Shaping a minibinder for a thioredoxin family protein

How does a small protein grip a surface where greasy side chains, exposed backbone and charges of both signs lie side by side? It must cover the nonpolar patches while giving buried polar groups a substitute for water. That is the problem posed by our target, a thioredoxin family protein from Campylobacterales.

Target sequence: MKRLSVLLFLLMFVVACSQNEEKKNNSQETNAIIKMSNIDKIYSNYKEAFLAAQKNNKPVFILFSTKYCRWCKKLKETTLKDKEVIKYLNNDFIVLLLDKNYSSYPLRYNVTAVPTVYITNKDEKVFTSIIGYHKNPHDYIKWFNYVKTELSH

Starting binder: QHHETEAERERRLPRLIPKIIQTFQLVVKQNLKAGDLKVIRAQGAFLLEQAESDDPDDEVEHEVLQ

Computed backbone of the complex, before any changes:
């Protein structure tokens, strides 16, 4: 595979990234329902999430998954547990978790692969879509920063 | 940021590049009908940087739905 050919093809679109760390605390671990517990509030209803987004003037992080999705489980259990990712999600976003097959949501969300993230403003305008499980938490954090910059004006 | 050796990069890139290409194709498929050309362009720029990165944690996986 030619590195130069790949770089020339892709060079028109350039962005940056960085690092993660994870902690555990056994004194907090008393039940089996676990991995999203570090996110303070997770919505499961589309309309309720957007009402909360409007009330709190916050963007929405929408995660589409399915029940038996290996990479959705891995995303929830690893990358979305990164300390910095969790800090952004708790402080700056409404977090909405939808099942592609069973949740109600607008047709605009043409989800054909899972996991899929959409990040929207409070009025359902899409800032970006992050498709797939990304191991590197900076693949999410850069978009959180982008959204916050766009919303600050 | 972690820096990988050239030999490590030569082993990683052949596995990563096809997944990046497929991911961009899905970005187009999921966003073109909505007219979100800004999303497609921004994700293309992001995926290009991922292909240029020395970070061994640059890995992407998905399940394509039937």
């Amino acid at each position: 595979m030619k590195r130069l050919s790949v770089l020339l093809f892709l060079l028109m679109f350039v962005v940056a990234c960085s690092q993660n760390e994870e902690k555990k605390n056994n004194s907090q671990e008393t039940n089996a329902i676990i991995k999203m517990s570090n996110i303070d509030k997770i919505y499961s209803n589309y309309k309720e999430a957007f009402l909360a987004a409007q009330k709190n003037n916050k963007p929405v992080f929408i995660l589409f998954s399915t029940k038996y999705c290996r990479w959705c489980k891995k995303l929830k259990e690893t990358t979305l547990k990164d300390k910095e990712v969790i800090k952004y999600l708790n402080n700056d976003f409404i977090v909405l978790l939808l099942d592609k097959n069973y949740s109600s949501y607008p047709l605009r969300y043409n989800v054909t692969a899972v996991p899929t993230v959409y990040i929207t403003n409070k009025d359902e305008k899409v800032f970006t879509s992050i498709i797939g499980y990304h191991k590197n938490p900076h693949d999410y954090i850069k978009w959180f920063n982008y959204v916050k910059t766009e919303l600050s004006h | 940021q972690h820096h990988e050796t050239e030999a490590e990069r030569e082993r990683r890139l052949p596995r990563l590049i096809p997944k990046i290409i497929q991911t961009f194709q899905l970005v187009v498929k999921q966003n073109l009908k909505a007219g979100d050309l800004k999303v497609i362009r921004a994700q293309g720029a992001f995926l290009l940087e991922q292909a240029e990165s020395d970070d061994p944690d640059d890995e992407v996986e998905h399940e394509v739905l039937q």

All structures and binding effects described here are computed, and none is measured. The 66-residue binder meets the target with two helices and an extended tail. We compare each variant with the parent sequence, the best design so far, which changes only when a variant beats it.

True or false: Phe46Lys/Glu63Ile strengthens binding? The binder's Phe46, in the second helix, lies against target Asp139, Lys142 and Trp143. Its tail residue Glu63 touches target Cys69 and Trp71 and hydrogen bonds to the backbone of Arg70 and Val114.

Prediction: False; binding gets far weaker, and no reliable complex emerges. Replacing an interface ring with a charge is plausibly costly, but either swap could be responsible.

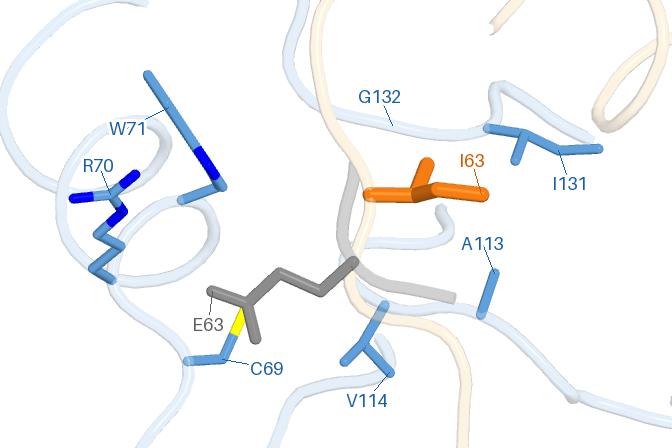
Glu63Ile near target Cys69, Trp71 and Val114, with the old side chain gray, the new one orange and target residues blue. Dashes in these pictures mark polar contacts in a single prediction; the text counts only contacts that most of the models share.

Is binding stronger or weaker with Glu49Lys/Asp57Ala? Binder Glu49, in the second helix, forms a salt bridge with target Lys142. In the tail, Asp57 forms another with target Lys135 and also contacts Asn136.

Prediction: Much weaker, with no convincing bound arrangement. Removing two charge pairs, and turning one into a repulsion, is the likely cause.

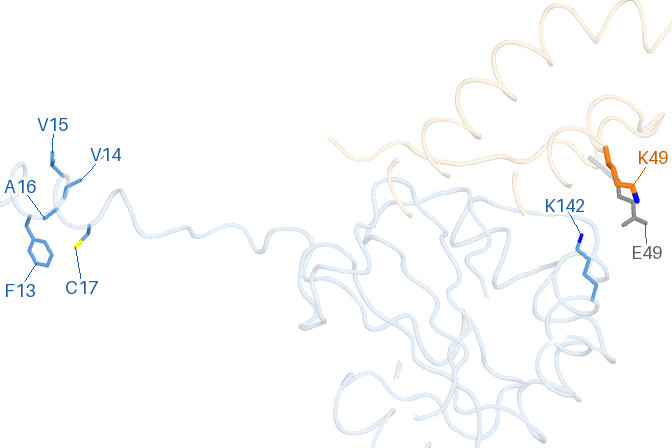
Glu49Lys with target Lys142 and the stretch from Phe13 to Cys17.

Should we prioritize Ala45Arg when choosing binders to make? This second-helix alanine has no consistent contact with the target.

Prediction: No; binding falls sharply, and the binder finds no dependable placement. The contacts do not explain this, though a long, charged side chain may fit poorly here.

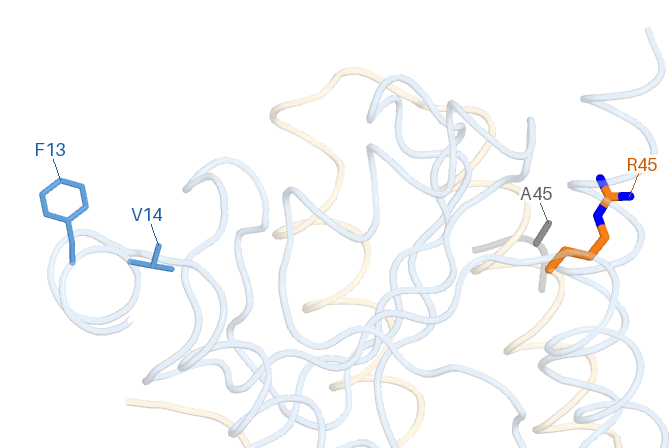
Ala45Arg with target Phe13 and Val14.

How would you sum up the effect of Asp36Asn? Binder Asp36, in the loop between the helices, makes a salt bridge with target Arg108.

Prediction: Enhanced binding, so the swap joins the parent sequence. Asn36 only grazes target Val126, and binder Asn31 also lets go of Arg108. However, binder Gln30 trades a hydrogen bond to target Thr116 for bonds to Tyr118, and binder Val39 reaches target Ser129. This resettling may outweigh the lost bridge.

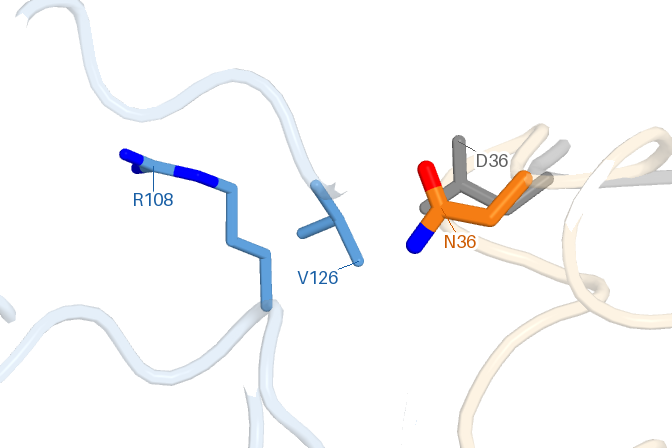
Asp36Asn with target Arg108 and Val126.

True or false: Asp57Gly tightens binding? This tail aspartate pairs with target Lys135 and rests against Asn136.

Prediction: False; binding weakens. Glycine scarcely reaches either residue, and binder Gln30 loses a hydrogen bond to target Tyr118. The missing salt bridge and a floppier tail probably both contribute.

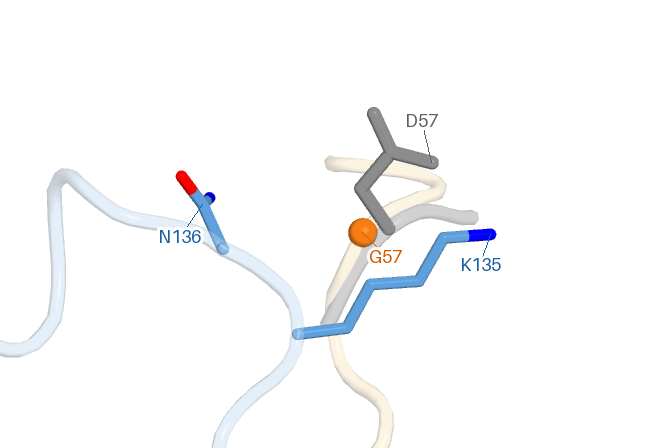
Asp57Gly with target Lys135 and Asn136.

Which word fits binding with Gln50Lys, stronger or weaker? Binder Gln50, in the second helix, hydrogen bonds to target Asp139.

Prediction: Weaker by a wide margin, with no trustworthy complex. Lysine looks like a natural partner for aspartate, so the contacts offer no clear explanation.

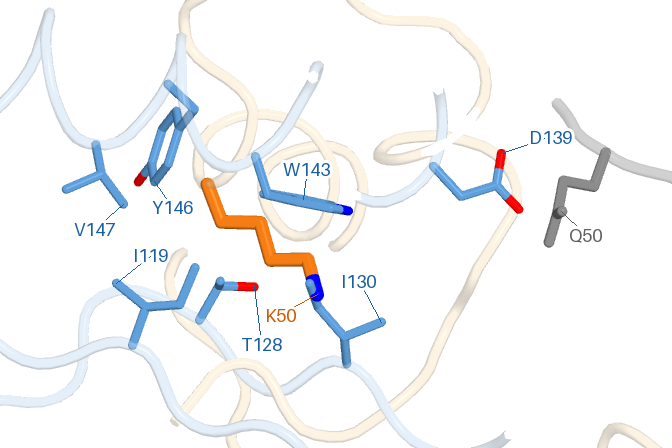
Gln50Lys laid onto the parent's pose, with target residues including Asp139, Trp143 and Tyr146.

Does Val39Thr deserve priority? Val39, in the binder's second helix, nestles against target Thr128 and Ser129.

Prediction: No; binding drops steeply, and the binder's position becomes uncertain. Threonine is close to valine in shape, which suggests that this spot tolerates a hydroxyl poorly in place of a methyl.

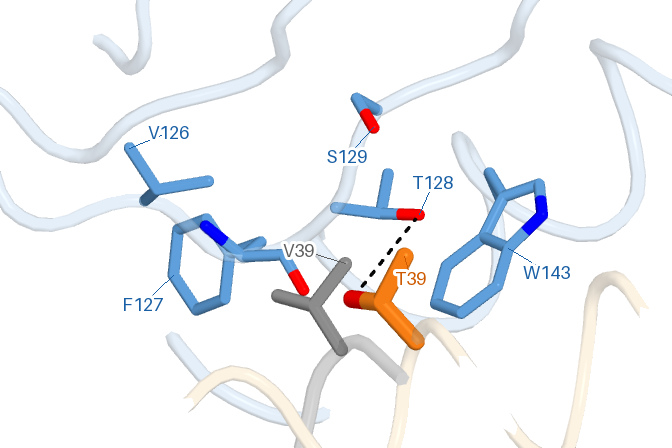
Val39Thr with target Val126, Thr128, Ser129 and Trp143.

What does Val39Leu/Glu61Asp do to binding? Val39 sits on that same target strand, while tail residue Glu61 lies against target Trp71 and Tyr133, pairing backbones with the latter.

Prediction: Greatly reduced binding, without a credible complex. Leucine may crowd the strand, or aspartate may be too short to cover the rings; we cannot separate the two.

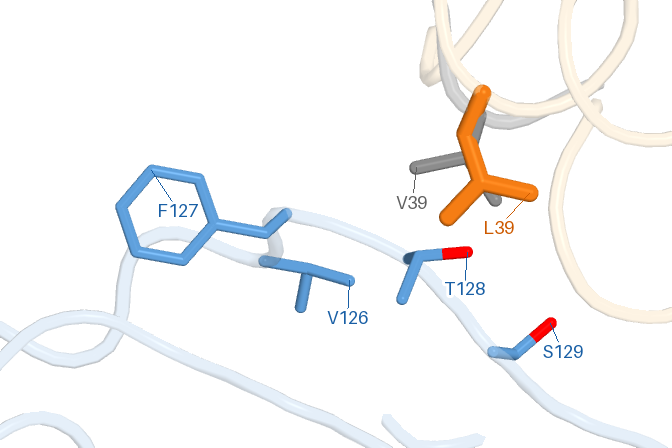
Val39Leu with target Val126 through Ser129.

True or false: Glu59Asp improves binding? In the tail, Glu59 holds target Lys135 through packing, a salt bridge and a backbone hydrogen bond.

Prediction: False; binding is essentially unchanged, and the parent sequence stays. Asp59 only skims target Tyr133 through Lys135, but binder Phe46 and Gln50 pick up contacts with target His134, which may compensate.

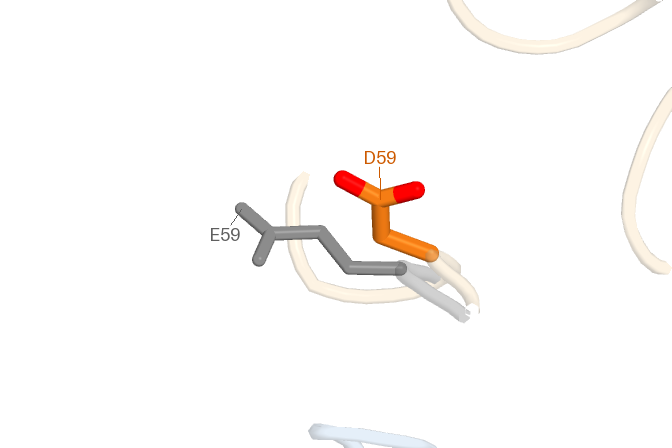
Glu59Asp, with the old binder laid onto the new pose and no target residue near enough to draw.

Stronger or weaker with Glu63Val? Recall that binder Glu63 touches target Cys69 and Trp71 and bonds to the backbone of Arg70 and Val114.

Prediction: Weaker. Valine keeps the Cys69 contact and the backbone bond to Val114 but loses Trp71 and Arg70, presumably because it lacks glutamate's reach and polar tip.

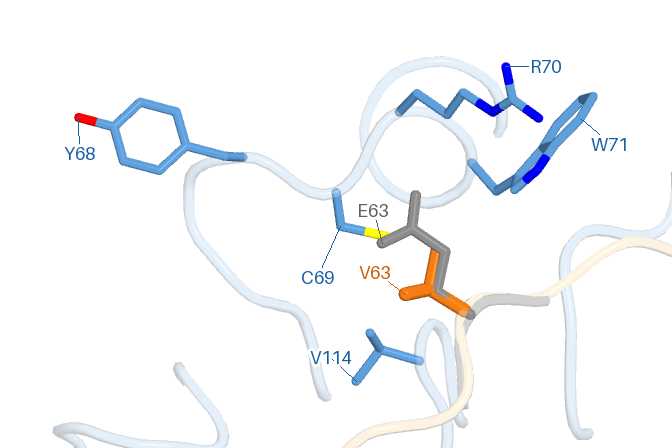
Glu63Val with target Cys69, Arg70, Trp71 and Val114.

Should Glu61Trp/His62Met move up our list? In the tail, Glu61 lies along target Trp71 and Tyr133, while His62 only brushes target Trp71, Ala113, Val114 and Gly132.

Prediction: No; binding falls a long way. Trp61 keeps the old contacts, and Met62 settles against target Ala113, Ile131 and Gly132. Yet binder Gln30 loses its hydrogen bonds to target Tyr118, so the added tail packing may come at the first helix's expense.

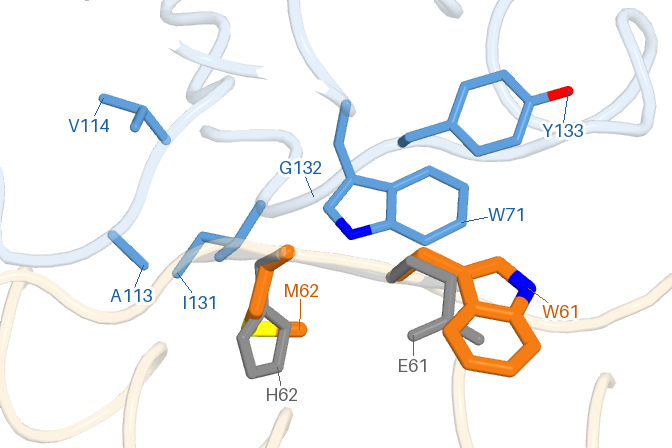
Glu61Trp/His62Met with target Trp71, Ala113, Ile131, Gly132 and Tyr133.

What is the consequence of Asp58Tyr? This tail aspartate hydrogen bonds to target Asn136 and sits near the like charge of target Asp139.

Prediction: Enhanced binding, and we carry the swap forward. Tyr58 has no lasting target contact, so relief of repulsion is a plausible reason. Salt bridges also appear from binder Lys38 to target Glu150 and from binder Glu59 to target Lys74.

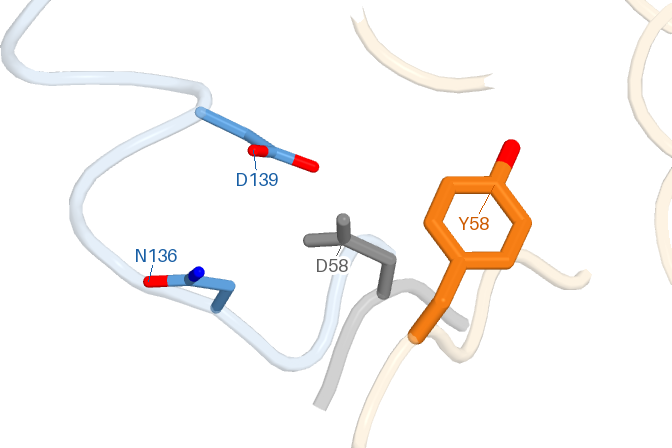
Asp58Tyr with target Asn136 and Asp139.

True or false: Gln50Lys strengthens binding in this parent sequence? Binder Gln50 still hydrogen bonds to target Asp139.

Prediction: True, binding improves, and the swap is kept. Lys50 forms a salt bridge with Asp139, and binder Tyr58 gains a hydrogen bond to target His134. Only position 58 differs from the earlier Gln50Lys variant. Perhaps binder Asp58 competes for the lysine or holds the tail unfavorably.

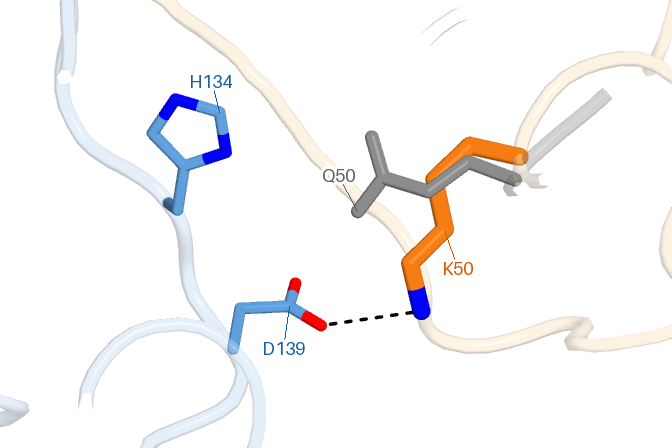
Gln50Lys with target His134 and Asp139.

Would you call Tyr58Asp/His62Phe stronger or weaker? Binder Tyr58 bonds to target His134, and binder His62 still makes only glancing contacts around target Ala113 and Gly132.

Prediction: Far weaker, with no well-defined complex. This variant reunites Asp58 with Lys50 in the binder, making that pairing a suspect, although it cannot by itself clear the phenylalanine.

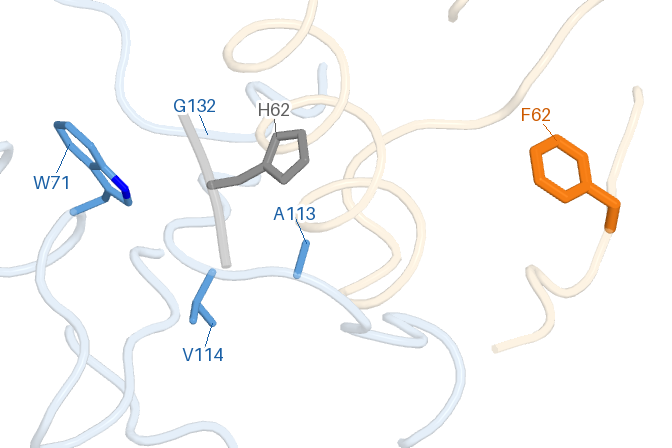
His62Phe laid onto the parent's pose, with target Trp71, Ala113, Val114 and Gly132.

Is Val60Ile/His62Phe one to prioritize? In the tail, Val60 leans on target His134, while His62 has those same light contacts.

Prediction: Yes; binding rises, and both swaps enter the parent sequence. Ile60 stays on His134, Phe62 presses against target Ala113 and Gly132, and binder Phe46 also reaches His134. Fuller nonpolar packing probably helps, though neither swap earns sole credit. Since Phe62 is tolerated here, suspicion in the previous variant falls more heavily on Asp58.

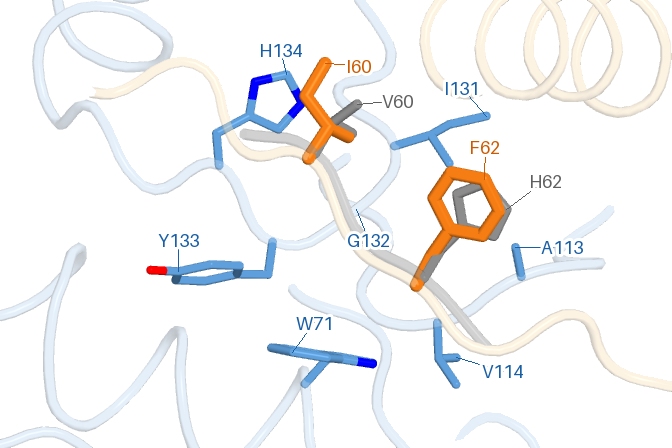
Val60Ile/His62Phe with target Trp71, Ala113, Gly132 and His134.

How would you summarize binding with Val64Pro? This tail valine makes only slight contact with target Thr112 and Ala113.

Prediction: Sharply reduced binding, with no secure fit. The flanking binder residues, Glu63 and Leu65, hydrogen bond to the target's backbone, and proline's rigid ring may distort that pairing.

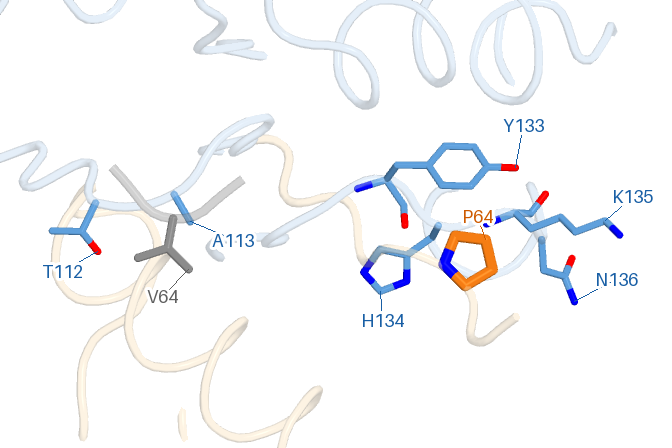
Val64Pro laid onto the parent's pose, with target Thr112, Ala113 and Tyr133 through Asn136.

The best design overall carries Asp36Asn/Gln50Lys/Asp58Tyr/Val60Ile/His62Phe and is predicted to bind far better than the start.

Final binder: QHHETEAERERRLPRLIPKIIQTFQLVVKQNLKAGNLKVIRAQGAFLLEKAESDDPDYEIEFEVLQ

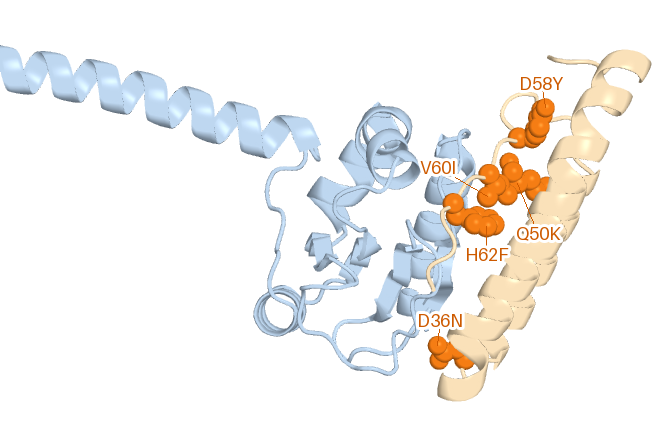
The final complex, with the target pale blue, the binder pale orange and side chains that differ from the start as orange spheres.

What, then, does this target want? The favored models use binder Leu26 and Val27 to cover target Ile131, with binder Gln30 supplying hydrogen bonds nearby, though no variant tests these positions. In the second helix, the predictions favor valine at 39 and a small residue at 45. They also retain an aromatic at 46 against target Trp143 and an acid at 49 facing target Lys142, both tested only in double swaps. Lysine at 50 suits target Asp139 when binder position 58 is tyrosine rather than aspartate, and neutral asparagine is preferred at binder position 36.

Along the binder's tail, the predictions favor aspartate at 57, long glutamates at 61 and 63, the nonpolar pair Ile60 and Phe62, and a backbone free to pair with the target's. They argue against an acid at 58, a hydroxyl at 39, arginine at 45, tryptophan at 61 combined with methionine at 62, and proline at 64.